# Shaping a nanobody against a Phnomibacter copper chaperone

The target was a copper chaperone from Phnomibacter, possibly a single domain of it: MKVLYSFLVLLLMTTAAQAQQPKQQRAEIKVPQATCEPCKQIIEQMAPKYVDGLIKINVIFKRGVVQVTWYPDRTNLEEIKTAIANAGFDADDVTANPDTYKKLPACCKKPEATPSPK

The starting binder was a 117-residue nanobody: DVQLVESGGGVVQPGGSLRLSCVASGYTVSTVTNGWYRQAPGKEREKVAHIFFNGTTFYADSAKGRFTISRDESKNTVYLQMNSLRPEDTAAYYCRAIDFAKMTDYWGQGTLVTVSS

Numbering is sequential along each chain, with no antibody scheme. The site was largely helical. The binder's CDR2 lay along target E79, T82 and N86, while CDR3 covered target M46 and Y50 and reached toward T100.

All structures here, and all verdicts on whether binding rose or fell, were computed rather than measured. Each variant was built on the running best and compared with it.

## CDR3 at target Y50, CDR2 at target N86

The first variant combined F53L and F100I. Binder F53 had rested on target N86 and N97, and binder F100 on target M46, Y50, A83, N86 and A87. Predicted affinity was severely compromised. No reliable pose emerged, perhaps because smaller aliphatic side chains could not cover the same surface as the rings.

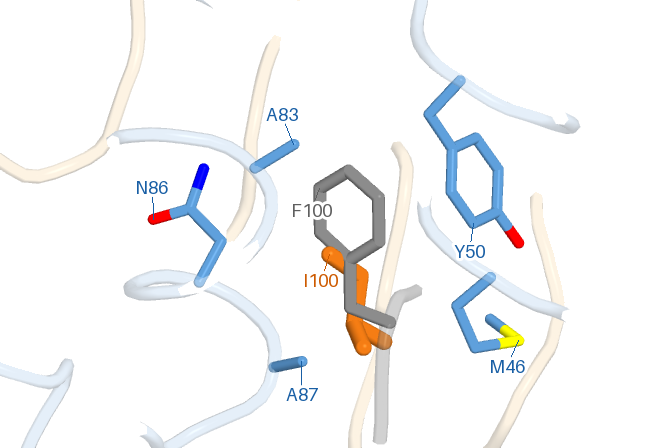
F100I by target M46, Y50 and N86, with the old side chain gray, the new one orange and target residues blue. These views use one predicted model apiece and draw its polar contacts as dashes; the discussion ignores those that don't recur across predictions.

Next came F100Y, at that same ring, with M103E. Binder M103 had touched target Q45 and M46 and made a backbone hydrogen bond to Y50. This variant likely ranked above the start as a binder, and became the running best. Y100 kept most of the old packing, E103 retained the M46 contact and backbone bond, and binder A101 gained a backbone hydrogen bond to target K103. Adding polarity while keeping the ring may have suited this partly polar patch, though neither mutation was tested alone.

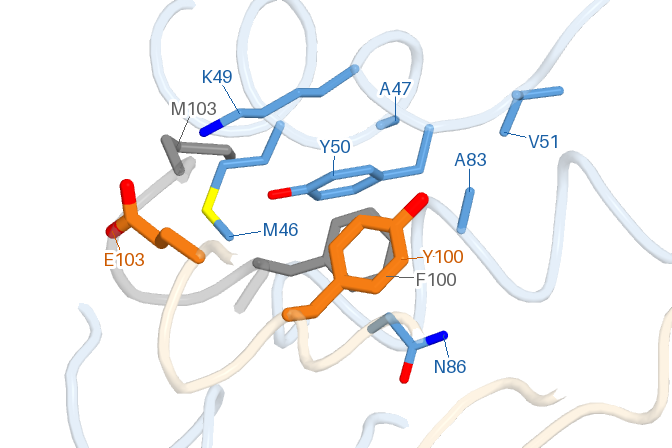
F100Y and M103E beside target M46, K49, Y50 and N86.

T31H, F53T and R96S followed. Binder T31 and R96 only grazed target N97 and Y50, respectively, whereas F53 now lay across target T82, A85, N86 and N97. The computed call was much worse. The complex could not be modelled with confidence, and losing the broad ring at 53 seemed the likeliest cause.

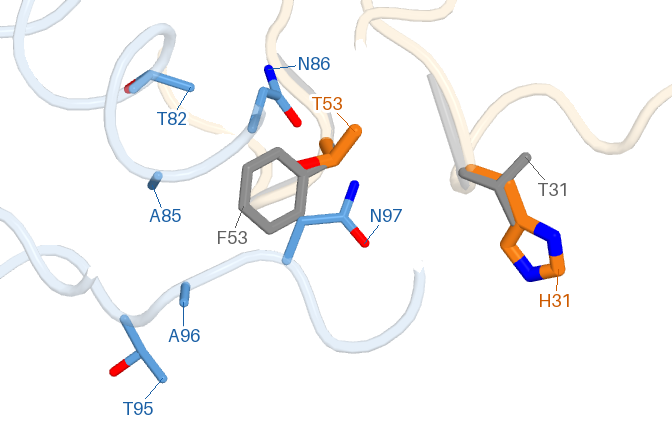
F53T and T31H, laid onto the earlier pose, with target T82, A85, N86 and N97.

Another variant joined F52L, F53W and A101I. Binder F52 sat on target E79 and T82, next to F53's patch, and A101 held the backbone bond to target K103. Once these were introduced, the predicted interaction weakened sharply. With no dependable pose, the three could not be told apart.

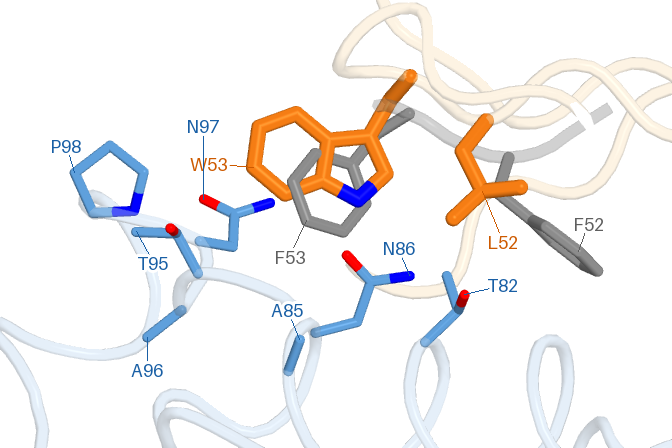
Close-up for F53W and F52L, showing target T82, A85, N86 and N97.

## Around target E79 and T82

H50K, N54L and I98W were tried together. Binder H50 hydrogen-bonded to target E79, N54 brushed target T82 and V94, and I98 leaned on target Y50. Predicted affinity fell steeply, and the placement became uncertain. Lysine complements glutamate in charge, but its length, or tryptophan's bulk, may have fitted poorly.

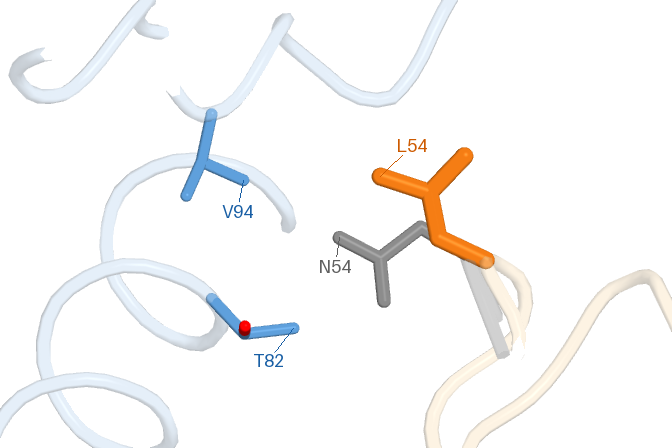
N54L, laid onto the earlier pose, near target T82 and V94.

T31I, T56Q and R96Y altered binder residues that only skimmed target N97, T82 and Y50, respectively. The result likely ranked far below the running best. Q56 gained a hydrogen bond to target T82, but I31 and Y96 found no lasting partner. The binder shifted, taking its Y100 off target Y50 and its F58 off target R74 and N76. The new bond, and fresh packing by binder V32 and F58, apparently did not compensate.

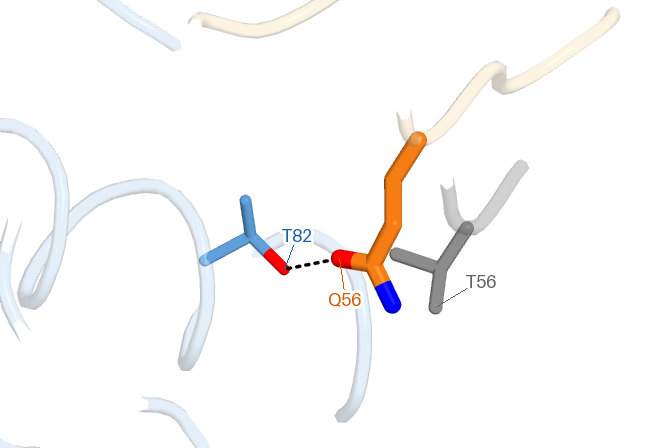
T56Q beside target T82.

F52L was then made alone, replacing the ring on target E79 and T82. The computed verdict was far worse, with no trustworthy pose. Leucine is hydrophobic too, so size and flat shape probably mattered here. This mutation could by itself have accounted for the earlier loss with F53W and A101I.

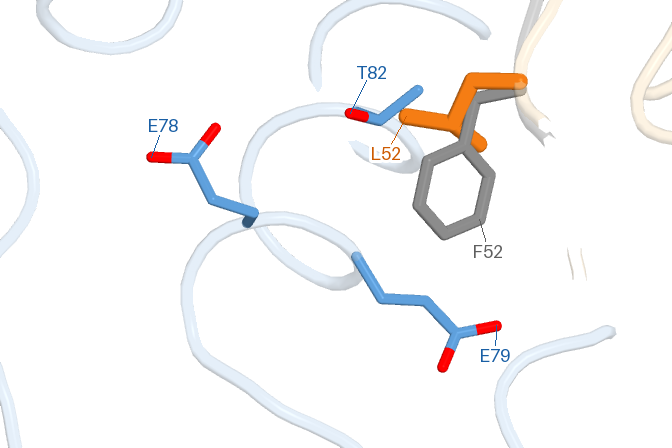
F52L, laid onto the earlier pose, by target E78, E79 and T82.

## The rings around target N86 and the edge of CDR3

F53L returned, now with Y100F. Binder F53 covered target T82, A85, N86 and N97, and Y100 covered target M46, Y50, A83 and N86. With both introduced, modelled binding weakened greatly. F100 kept those same partners, but L53 made only glancing contact with N86 and N97. That pointed toward lost coverage at 53, although the missing hydroxyl could have contributed.

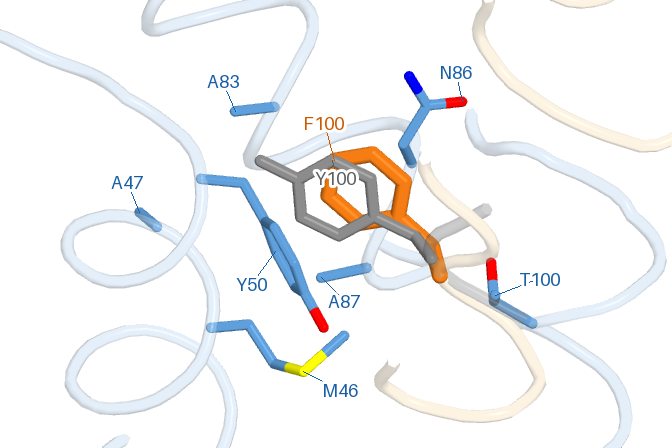
Y100F among target M46, Y50, A83 and N86.

D105S changed a single binder residue, which lay against target Y50. Predicted affinity improved, and the mutation was carried forward. S105 hardly reached Y50, while CDR2 adjusted: binder T56 met target E78, T57 formed a backbone hydrogen bond to target N76, and F53 traded target N97 for V94. Removing a charge beside an aromatic ring may have lowered the cost of shedding water, but the local contacts did not explain the gain.

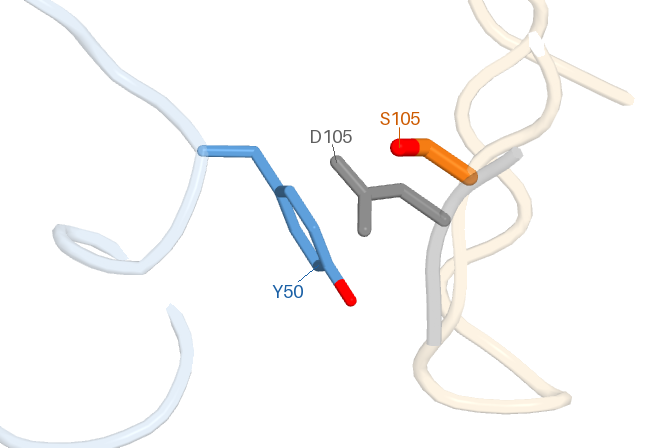
D105S next to target Y50.

F52Y, I98V and Y100I came next. Binder F52 now spanned target E78, E79 and T82, while I98 and Y100 both pressed on target Y50. This design was expected to rank well below the running best, and had no credible pose. Shrinking both CDR3 side chains may have uncovered Y50, and the added hydroxyl at 52 may have lacked room.

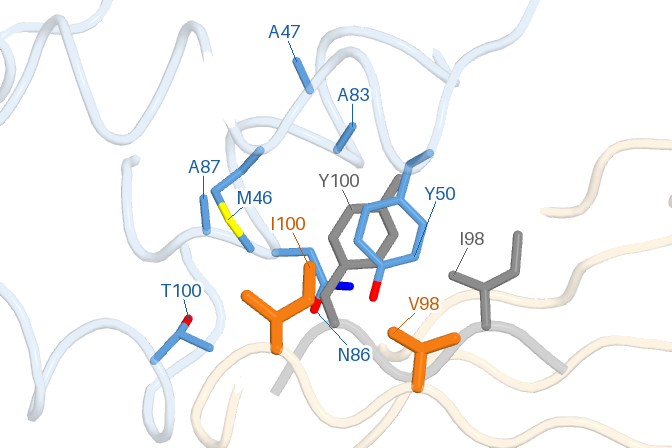
Y100I and I98V with target M46, Y50, A83 and N86.

F52L, R96K and Y100W changed those two binder rings again, along with the arginine at the fringe of target Y50. The predicted call was much worse, and the binding geometry remained unresolved. Since F52L had been damaging alone, this said little about tryptophan at 100.

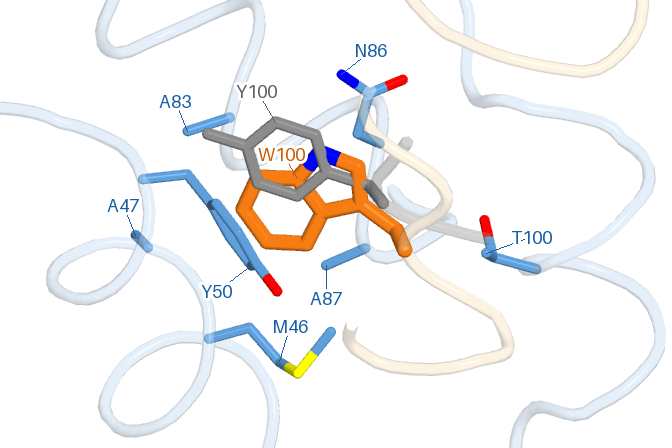
Y100W by target M46, Y50, A83 and N86.

F52M, A101P and S105G replaced the binder's ring over target E78, E79 and T82, its backbone link to target K103 and its faint contact with target Y50. Once they were in, the computed interaction deteriorated badly, leaving no convincing pose. Methionine lacks a flat face, and proline and glycine may have disturbed the shape of CDR3.

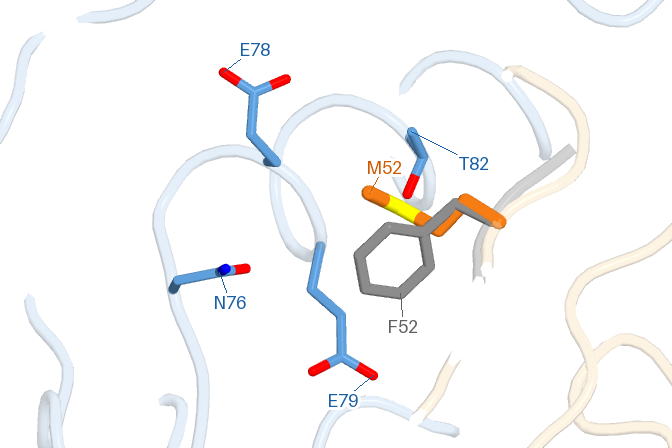
F52M, laid onto the earlier pose, near target E78, E79 and T82.

## From target N86 toward D99 and K103

T33V, F53W and A101L were combined next. Binder T33 lightly touched target N86, F53 lay on target T82, A85, N86 and V94, and A101 bonded to target K103 through its backbone. Predicted affinity improved greatly, making this the running best.

The pose shifted. W53 covered target T82, A85, N86 and N97, L101 packed against target D99 and K103, and V33 just reached target Y50 and N86. Binder F52 and H50 both gained contact with target Y50, though binder T56 and T57 lost their recent contacts. The larger side chains plausibly filled the interface better, but the credit belonged to the trio. Unlike the earlier F53W variant, this one kept F52.

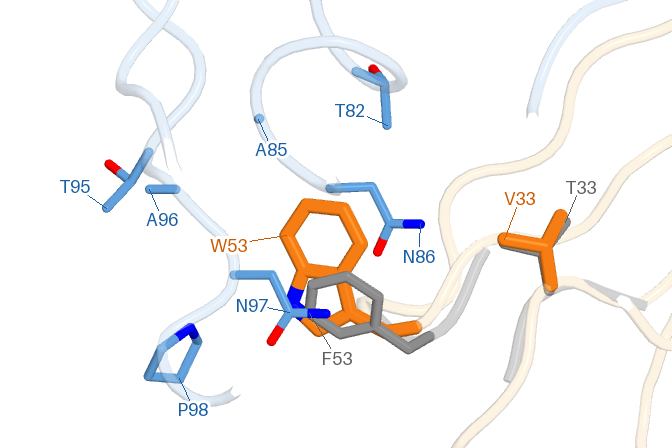
F53W and T33V, with the old binder laid onto the new pose, by target T82, A85, N86 and N97.

## CDR2 along the target's E78 to N86 helix

F58L and I98T shrank the binder's ring on target E78, E79 and T82 and its isoleucine on target Y50. The variant likely ranked far below the running best. It could not be placed reliably, perhaps because both mutations removed nonpolar surface.

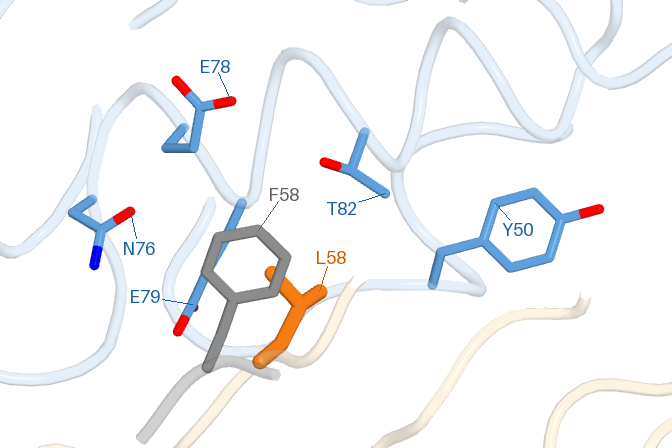
F58L with target N76, E78, E79 and T82.

F52S and W53F reduced the adjacent binder rings, which together covered target Y50, E79, T82, A85, N86 and N97. The modelled call was far worse. In a shifted pose, S52 hydrogen-bonded to target N86, F53 slid off target T82 toward A96, and binder K47 and H50 lost hydrogen bonds to the target backbone. A small polar residue seemed a poor substitute for the ring at 52, though W53F may have shared the blame.

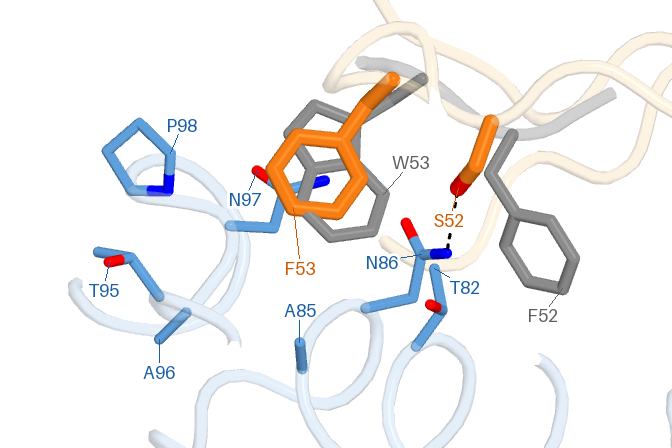
Close-up for W53F and F52S, showing target T82, A85, N86, A96 and N97.

F58R, Y59F and L101S altered the binder's ring over target E78, E79 and T82, a neighbor with no steady target contact, and the leucine on target D99 and K103. With these introduced, predicted binding dropped heavily and no clear pose remained. Arginine might have suited the glutamates, but any attraction apparently failed to offset the lost packing.

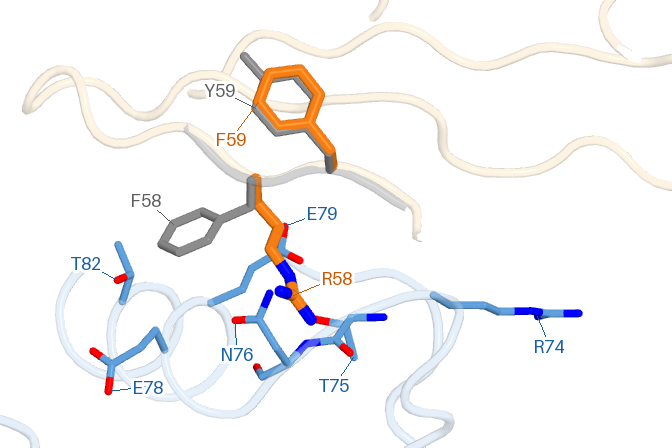
F58R and Y59F, laid onto the earlier pose, near target N76, E78, E79 and T82.

## What this target wants

The best design carried T33V, F53W, F100Y, A101L, M103E and D105S. It had a confidently modelled interface and was predicted to bind far better than the start: DVQLVESGGGVVQPGGSLRLSCVASGYTVSTVVNGWYRQAPGKEREKVAHIFWNGTTFYADSAKGRFTISRDESKNTVYLQMNSLRPEDTAAYYCRAIDYLKETSYWGQGTLVTVSS

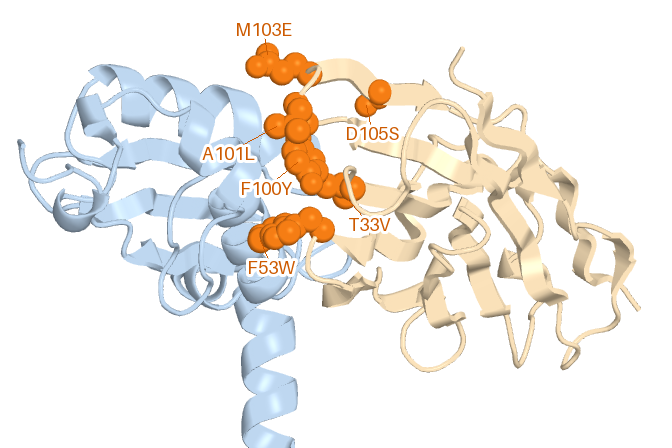
The whole final complex, with the target pale blue, the binder pale orange and side chains that differ from the start as orange spheres.

The predictions favor broad aromatic faces from CDR2 on the target's E78 to N86 helix, despite its many polar residues. That means phenylalanine at binder 52 and 58, and a large ring, tryptophan in the best design, at 53. The evidence is firmest at 52, where leucine alone was very costly and no variant with a replacement did well.

In CDR3, they favor isoleucine at binder 98 against target Y50, and tyrosine at binder 100, which ended up packing on target Y50, N86 and T100 and hydrogen-bonding to N97. Leucine at 101 reaches target D99 and K103, glutamate at 103 rests on target M46, and serine is preferred to aspartate at 105. Binder K47 and H50 supply polar anchors to target E79, and framework D61 pairs backbones with target D73.

The predictions argue against shrinking the rings or giving up their packing for a lone hydrogen bond or a complementary charge. Most mutations were tested in groups, so these preferences are best supported in combination.